Substitutions in a nanobody against a putative Pectinatus phage protein

The target is a putative phage protein from Pectinatus, with a predicted role in DNA packaging. The sequence may cover just one domain.

Target sequence: MIVEITETKTYLRVDGDYDDALIKGLMLAGQEICLGILRVEESEADAKNEQLRTAIFYAVSYLYEHREEADHAALVRTLKALLSSIRKEAF

Starting nanobody sequence: QVQLVESGGGLVQPGGSLRLSCAASGIRFLILEAGWYRQAPGKQRELVARSNLVGTTNYADSVKGRFTISRDNDKSTVYLQMNSLKPEDTAVYYCNIDYLNLDTDEESNSWGQGTQVTVSS

Folding the sequences together gives this model.
């Protein structure tokens, strides 16, 4: 996992453990989306890259607030912008 | 477009188990929701199990506690573990996914061709 649950909960401003299972699912979903955009596997990703970490936190935050009515295309467009400097070129 | 290939169906005795697999392949995509549906002769297709992007699951009452949906993102494969099978579980089982095309940002949906599950004594 590129991000840890404690720091993710800090980003989400969540106290306590009642949503831990949900938040772990969101962390996996956010990571999957970002790695898919970058065209890399987790083992190939730089877990310390701040743009990648920021994109994952953004995805988790978005899905936490919007999961039933999420606009997935809009989320992906935003994540593509956040990841643009490290995205593998398909030129 | 995404192609779905189901496998794992067959003939099994009551009380037995089967594991269905649905392998998705094609363009670069993100699975948004995935599920299993079934259709017995003369009946409408019904939901069996469905899972969303964040792992929330929904099961038909008739299969709760006996069936488990799961997926392996590394293999782009969706599974249905079916335990304690009953004759009334006999049907053609279909995989369905809602997905996002990562190159075009378009959402779409795909069905598999189905796999037969027969539970008989």
């Amino acid at each position: 996992m590129i991000v840890e649950i404690t720091e993710t909960k800090t980003y989400l401003r969540v106290d306590g453990d009642y949503d831990d299972a949900l938040i772990k699912g969101l962390m996996l979903a956010g990571q999957e989306i970002c790695l898919g955009i970058l065209r890399v596997e987790e083992s190939e990703a730089d877990a310390k890259n701040e743009q990648l970490r920021t994109a994952i936190f953004y995805a988790v935050s978005y899905l936490y607030e919007h999961r039933e009515e999420a606009d997935h295309a809009a989320l992906v467009r935003t994540l593509k912008a956040l990841l643009s400097s490290i995205r593998k070129e398909a030129f | 477009q995404v192609q779905l290939v189901e496998s794992g169906g067959g003939l099994v005795q009551p009380g037995g188990s089967l594991r269905l697999s649905c392998a998705a392949s094609g363009i670069r995509f993100l699975i948004l929701e995935a599920g299993w549906y079934r259709q017995a002769p003369g009946k409408q297709r019904e939901l069996v199990a469905r899972s969303n992007l964040v792992g929330t699951t929904n099961y038909a009452d008739s299969v709760k506690g006996r069936f488990t949906i799961s997926r392996d993102n590394d293999k782009s494969t969706v599974y249905l573990q079916m335990n304690s099978l009953k004759p009334e579980d006999t049907a053609v089982y279909y995989c369905n996914i809602d997905y996002l095309n990562l190159d075009t940002d378009e959402e779409s949906n795909s069905w598999g061709q189905g796999t037969q599950v027969t539970v008989s004594s």

The site is mostly helical. It includes the target's nonpolar Leu26, Ile33, Ala73 and Val76, along with Gly36, His72 and the charged Glu32, Arg39 and Lys80. The nanobody reaches it with all three binding loops, CDR1, CDR2 and CDR3. All structures and outcomes here are computed rather than measured, and real binding may differ. Each variant is compared with the parent, the best design so far.

1. Changing glutamate 107 to valine in CDR3 is predicted to be tolerated, with no clear gain. The glutamate only grazes target His72 and Ala73, whereas valine packs against both and Val76. The pose shifts, however, and binder Arg28 loses its hydrogen bond to the target backbone, so gains and losses may cancel. The parent stays.

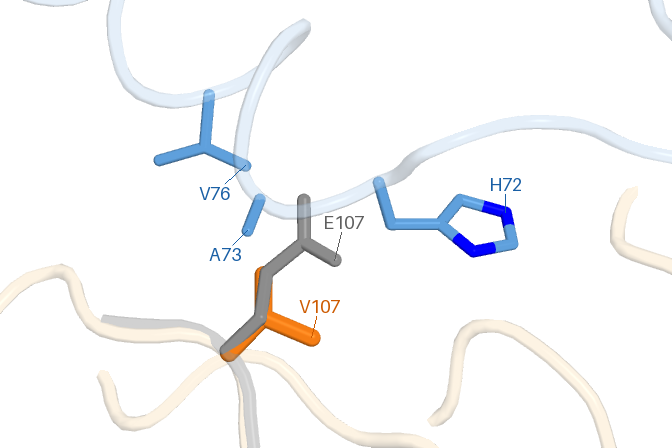
Glutamate 107 (gray) to valine (orange) beside target His72, Ala73 and Val76 (blue), with the old binder laid onto the new pose. In every panel, a dashed line is a polar contact in that particular model; the text counts only contacts that most of the models share.

2. Aspartate 105 to arginine in CDR3 is predicted to weaken binding and is dropped. The aspartate forms a salt bridge with target Lys80. Arginine would bring a positive charge toward that lysine, making repulsion plausible, although the variant cannot be placed reliably on the target.

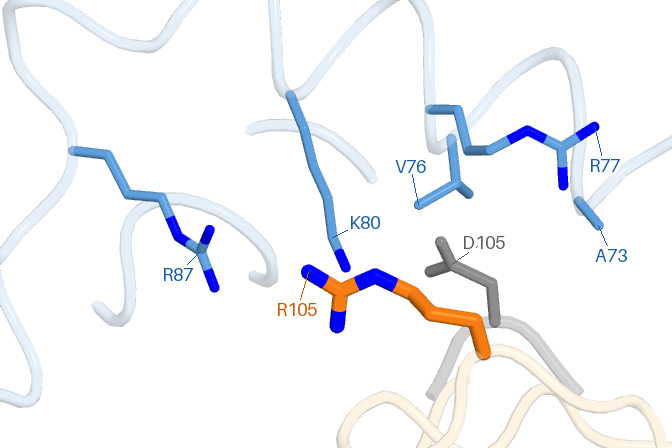
Aspartate 105 to arginine, laid onto the parent's pose, near target Arg77, Lys80 and Arg87.

3. The CDR3 substitution leucine 102 to alanine ranks lower. Leucine lies against target Gly36, and its backbone hydrogen-bonds to target Lys80. With alanine, the binding mode is uncertain. Glycine leaves an open patch on a helix, which a lone methyl group is probably too small to cover.

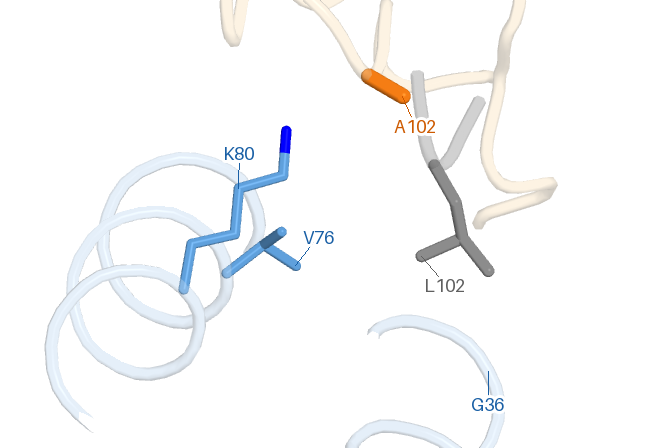
Leucine 102 to alanine, with target Gly36, Val76 and Lys80.

4. Leucine 102 to phenylalanine is predicted to strengthen binding. Both earlier contacts survive, and the ring also reaches target Ile37 and Val76, suggesting that it fills the nonpolar space between the helices more fully. Binder Leu100 adds packing against target His72. This variant becomes the parent.

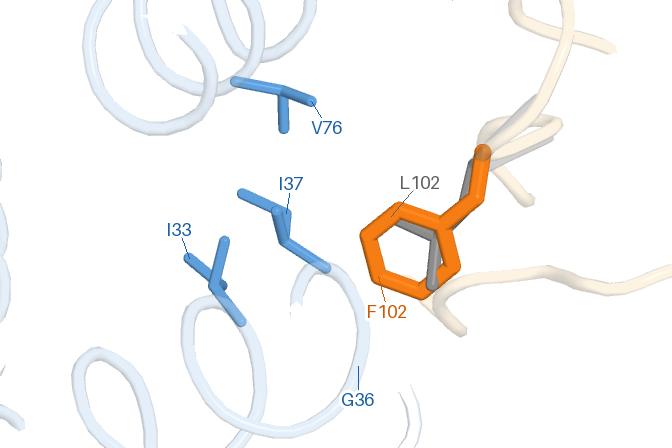
Leucine 102 to phenylalanine among target Ile33, Gly36, Ile37 and Val76.

5. With leucine 100 to proline in CDR3, the modelled interface deteriorates sharply. Leucine rests on target His72, Ala73 and Val76, while the proline variant finds no dependable pose. Proline has less reach and restricts the backbone, so it may also distort the loop that carries Phe102.

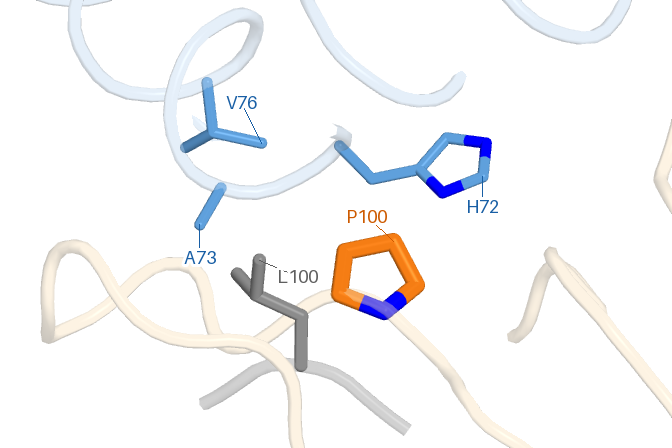
Leucine 100 to proline beside target His72, Ala73 and Val76.

6. Aspartate 105 to valine is predicted to be advantageous and is carried forward. The salt bridge to target Lys80 gives way to packing against target Ala73, Val76 and Arg77. Exposed ion pairs compete with water, so covering this helix face with a nonpolar group may be worth more.

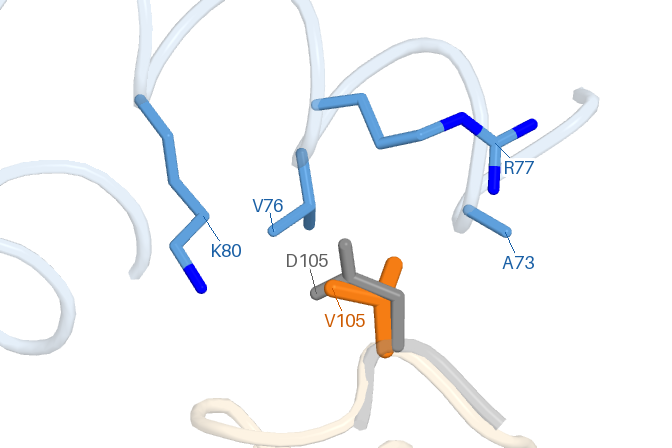
Aspartate 105 to valine, with target Ala73, Val76, Arg77 and Lys80.

7. In CDR1, leucine 32 to isoleucine leaves the ranking essentially unchanged. Both isomers sit against target His72, which appears to accept either shape at this size. The parent keeps leucine.

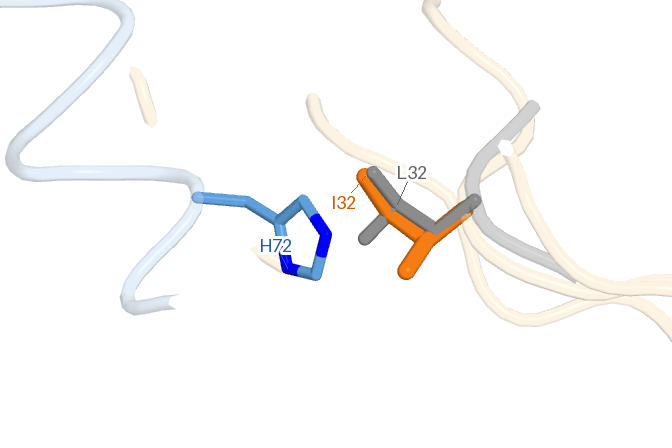
Leucine 32 to isoleucine next to target His72.

8. Arginine 28 to aspartate in CDR1 is predicted to diminish binding greatly. Arginine hydrogen-bonds to the backbone of target Gly36 and lies along target Arg39 despite their like charges. Aspartate replaces these contacts with a salt bridge to Arg39. The long side chain's packing and backbone bond seem to matter more than charge pairing, and arginine stays.

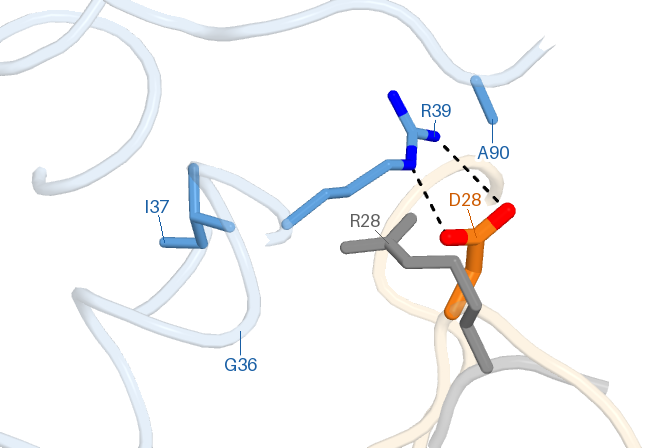
Arginine 28 to aspartate near target Gly36, Ile37 and Arg39.

9. Valine 54 to alanine in CDR2, leucine 100 to isoleucine and glutamate 107 to valine together are predicted to boost binding. In a shifted pose, position 54 leaves target Leu26 and Leu63 for Arg67. Ile100 touches target Ile33 and Val76, while Val107 covers target His72, Ala73 and Val76. Binder Asn52 gains a hydrogen bond to the backbone of target Arg67, and framework contacts with target Glu32 disappear. Val107 alone is neutral in an earlier parent, and the credit here cannot be divided. All three are kept.

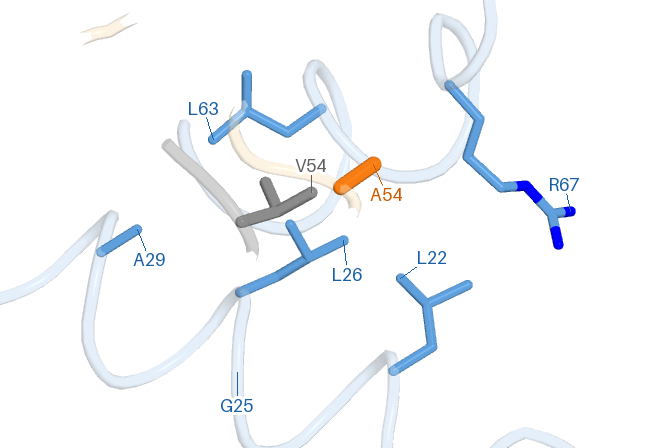
Valine 54 to alanine, with target Leu26, Leu63 and Arg67.

10. Combining leucine 30 to alanine in CDR1, leucine 32 to glycine and alanine 54 to leucine ranks far lower. Position 30 loses its hold on target Glu32 and Ile33, and position 32 hardly reaches target His72. Leu54 adds contact with target Leu26. Trimming CDR1 probably costs more than this returns, though no substitution is isolated.

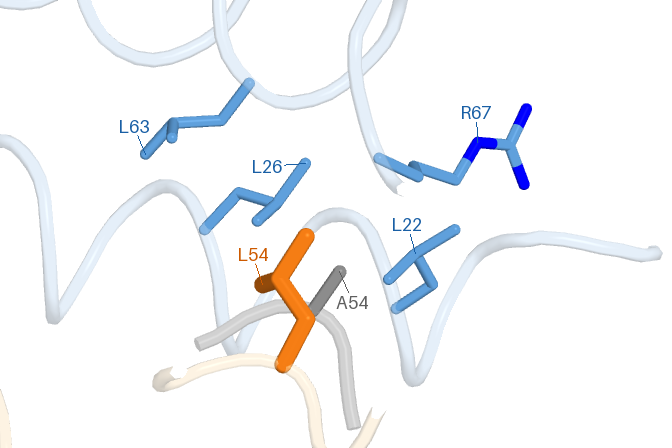
Alanine 54 to leucine among target Leu22, Leu26, Leu63 and Arg67.

11. A variant with leucine 30 to isoleucine, threonine 56 to arginine in CDR2 and aspartate 103 to tyrosine in CDR3 is predicted to weaken binding. Position 30 trades target Ile33 for Ala29. Arg56 gains a salt bridge to target Glu68 but lacks threonine's hydrogen bond to the backbone of target Arg67. Position 103 loses its backbone bond to target Arg39, and the tyrosine finds no lasting partner. The lost hydrogen bonds may outweigh the new charge pairing.

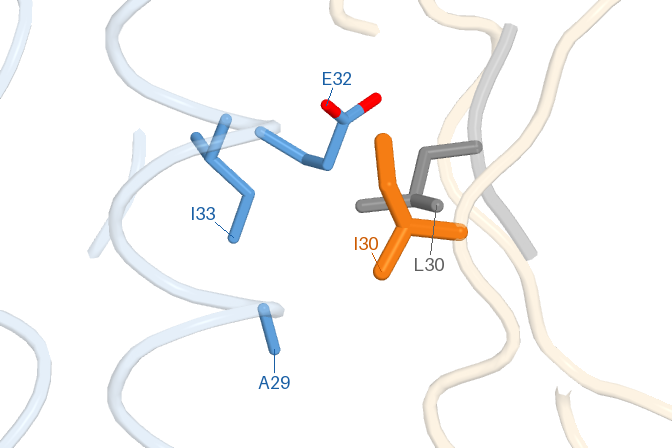
Leucine 30 to isoleucine beside target Ala29, Glu32 and Ile33.

12. With leucine 53 to isoleucine in CDR2 and aspartate 98 to glutamate in CDR3, the modelled interface improves. Position 53 still meets target Ala29 and Leu63. Aspartate has no consistent contact, but glutamate, one carbon longer, packs against target His72 and hydrogen-bonds to it. Binder Arg50 also gains a bond to the backbone of target Glu68. The extra reach is a plausible cause, although neither substitution is tested alone. Both enter the parent.

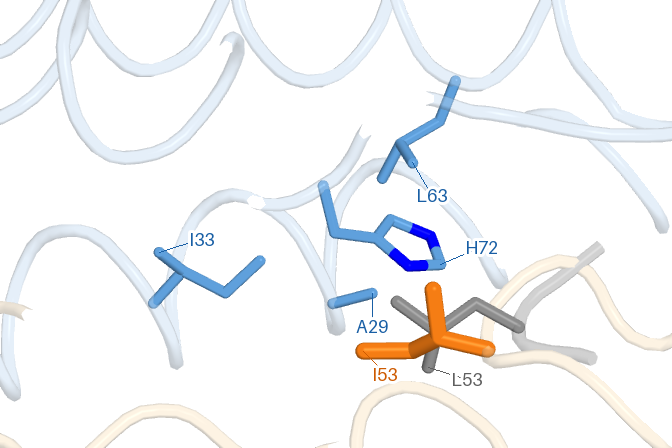
Leucine 53 to isoleucine, with target Ala29, Ile33, Leu63 and His72.

13. Isoleucine 53 to phenylalanine is predicted to be highly damaging. The ring retains target Ala29 and Leu63 and adds Ile33, but binder Arg50 loses its bond to target Glu68, and binder Ile100 leaves target Ile37. The added bulk may prevent neighbouring residues from seating well.

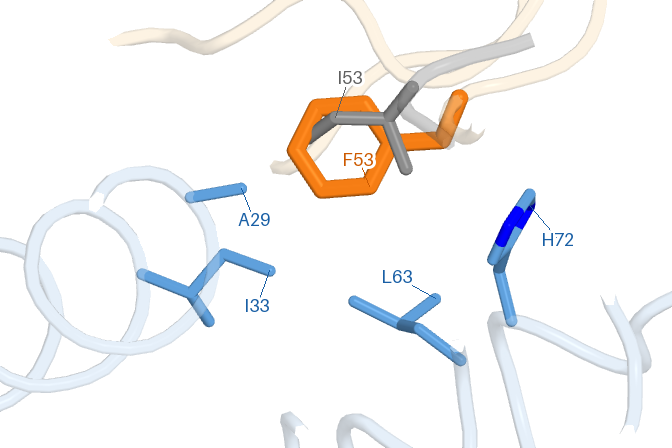
Isoleucine 53 to phenylalanine among target Ala29, Ile33, Leu63 and His72.

14. Valine 107 to proline ranks much lower. Proline keeps valine's packing against target Ala73 and Val76 and adds His72, so local contacts do not explain the drop. A constrained CDR3 backbone might alter the wider fit, as binder Arg28 loses its bond to target Gly36.

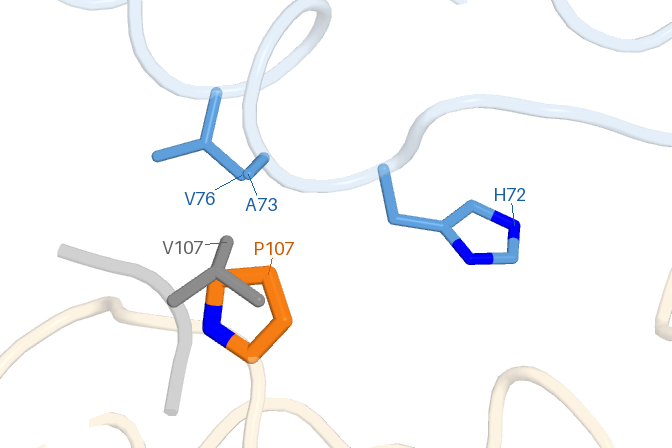
Valine 107 to proline beside target His72, Ala73 and Val76.

15. Changing leucine 32 to arginine is predicted to weaken binding substantially. Arginine keeps the packing against target His72 and adds a hydrogen bond to it. Yet the pose moves, and binder Arg50 and Asn52 lose their bonds to the backbone of target Glu68 and Arg67. Accommodating the long, charged side chain appears to unsettle CDR2.

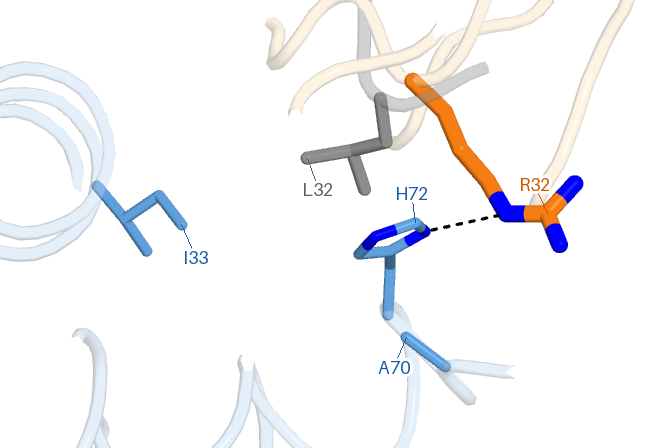
Leucine 32 to arginine near target Ile33, Ala70 and His72.

16. Isoleucine 31 to methionine in CDR1, isoleucine 100 to leucine and valine 105 to aspartate together are predicted to diminish binding markedly. Position 31 has no stable target contact either way. Positions 100 and 105, back at their starting residues, both lose target Ile37, as does binder Phe102. Asp105 forms salt bridges with target Arg39 and Arg87, which apparently cannot make up for the loosened nonpolar cluster.

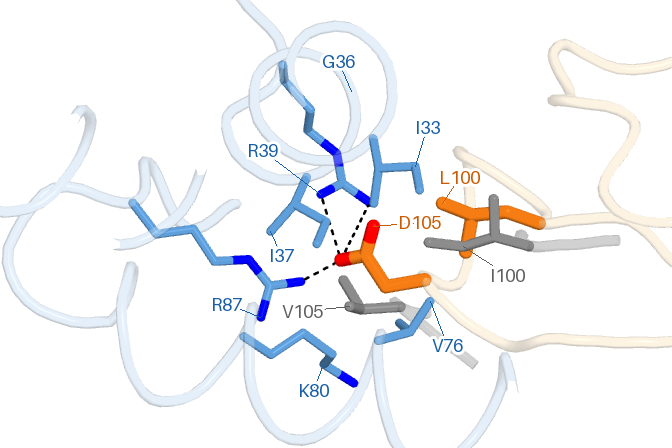
Valine 105 to aspartate and isoleucine 100 to leucine, with target Ile37, Arg39, Val76, Lys80 and Arg87.

17. With leucine 32 to valine, the modelled interface deteriorates severely. Valine still touches target His72, but CDR2 loses contacts with target Leu63 and Glu68. Since isoleucine is tolerated in an earlier parent, smaller size is a likelier cause than branching near the backbone.

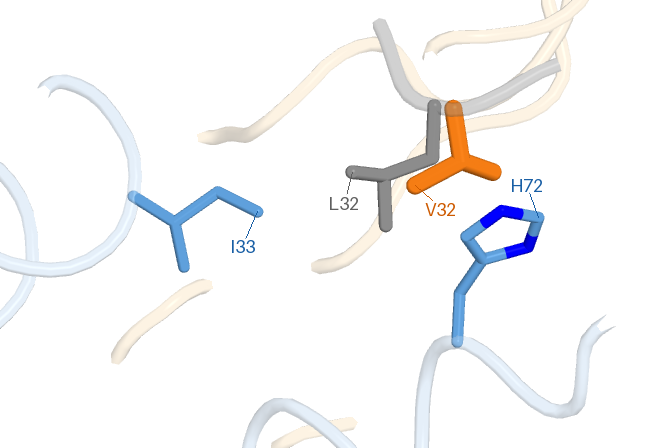
Leucine 32 to valine beside target Ile33 and His72.

18. Leucine 30 to valine is predicted to be tolerated, ranking about level with the parent. Valine retains target Glu32 and adds Ile33. Binder Arg28 moves its hydrogen bond from the backbone of target Gly36 to that of Val40 and pairs with target Glu41. This looks like an even exchange, and the parent stays.

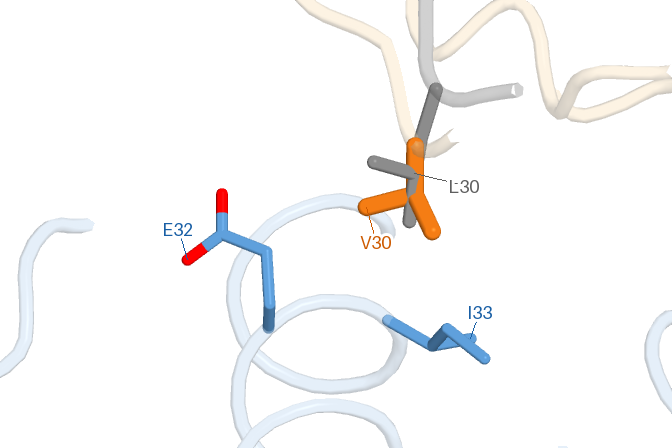
Leucine 30 to valine, with target Glu32 and Ile33.

19. Pairing threonine 56 to isoleucine with glutamate 98 to aspartate ranks lower. Isoleucine packs against target Arg67 but has no hydroxyl to bond to its backbone. The shorter aspartate no longer holds target His72, and binder Arg50 loses its bond to target Glu68. Either substitution could be responsible, and neither is kept.

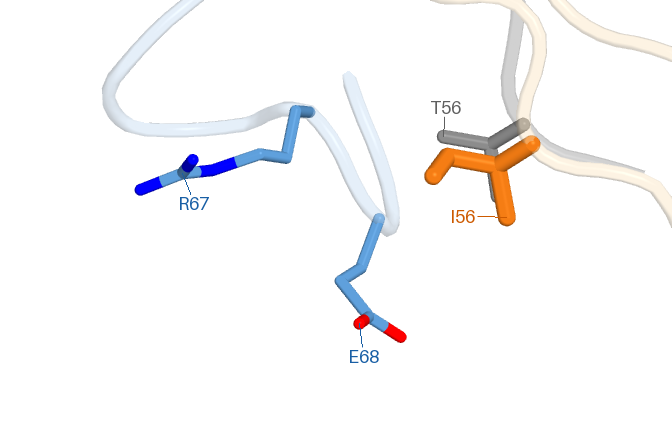
Threonine 56 to isoleucine next to target Arg67 and Glu68.

The best design is variant 12, which ranks far higher than the start and has a confidently predicted interface. It differs from the starting nanobody by Ile53, Ala54, Glu98, Ile100, Phe102, Val105 and Val107.

Final sequence: QVQLVESGGGLVQPGGSLRLSCAASGIRFLILEAGWYRQAPGKQRELVARSNIAGTTNYADSVKGRFTISRDNDKSTVYLQMNSLKPEDTAVYYCNIEYINFDTVEVSNSWGQGTQVTVSS

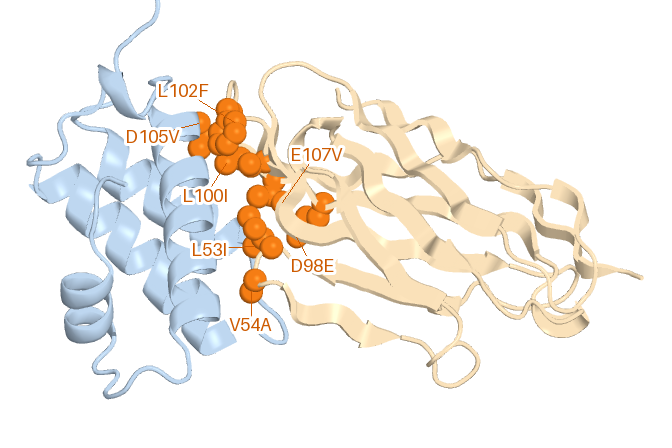
The final complex, with the target pale blue, the binder pale orange and the side chains that differ from the start as orange spheres.

Against this target, the predictions favor a nonpolar CDR3 face over the helical patch formed by target Ile33, Gly36, Ile37, Ala73 and Val76. An aromatic ring at binder position 102 and a compact hydrophobic side chain at 105 have the clearest support, each from a single substitution. Ile100 and Val107 complete that face, though their benefit appears only in combination with Ala54.

Around this core, the predictions favor a leucine-sized residue at binder position 32 and, less certainly, glutamate at 98, both meeting target His72. They also favor aliphatic side chains at binder positions 30 and 53, and hydrogen bonds to the target backbone from binder Arg28, Arg50, Asn52 and Thr56.

In the binder, they disfavor proline at 100 or 107, phenylalanine at 53, alanine at 102, aspartate at 28, a charged residue at 105, and valine or arginine at 32. A new salt bridge is not expected to pay for lost nonpolar packing or lost backbone hydrogen bonds.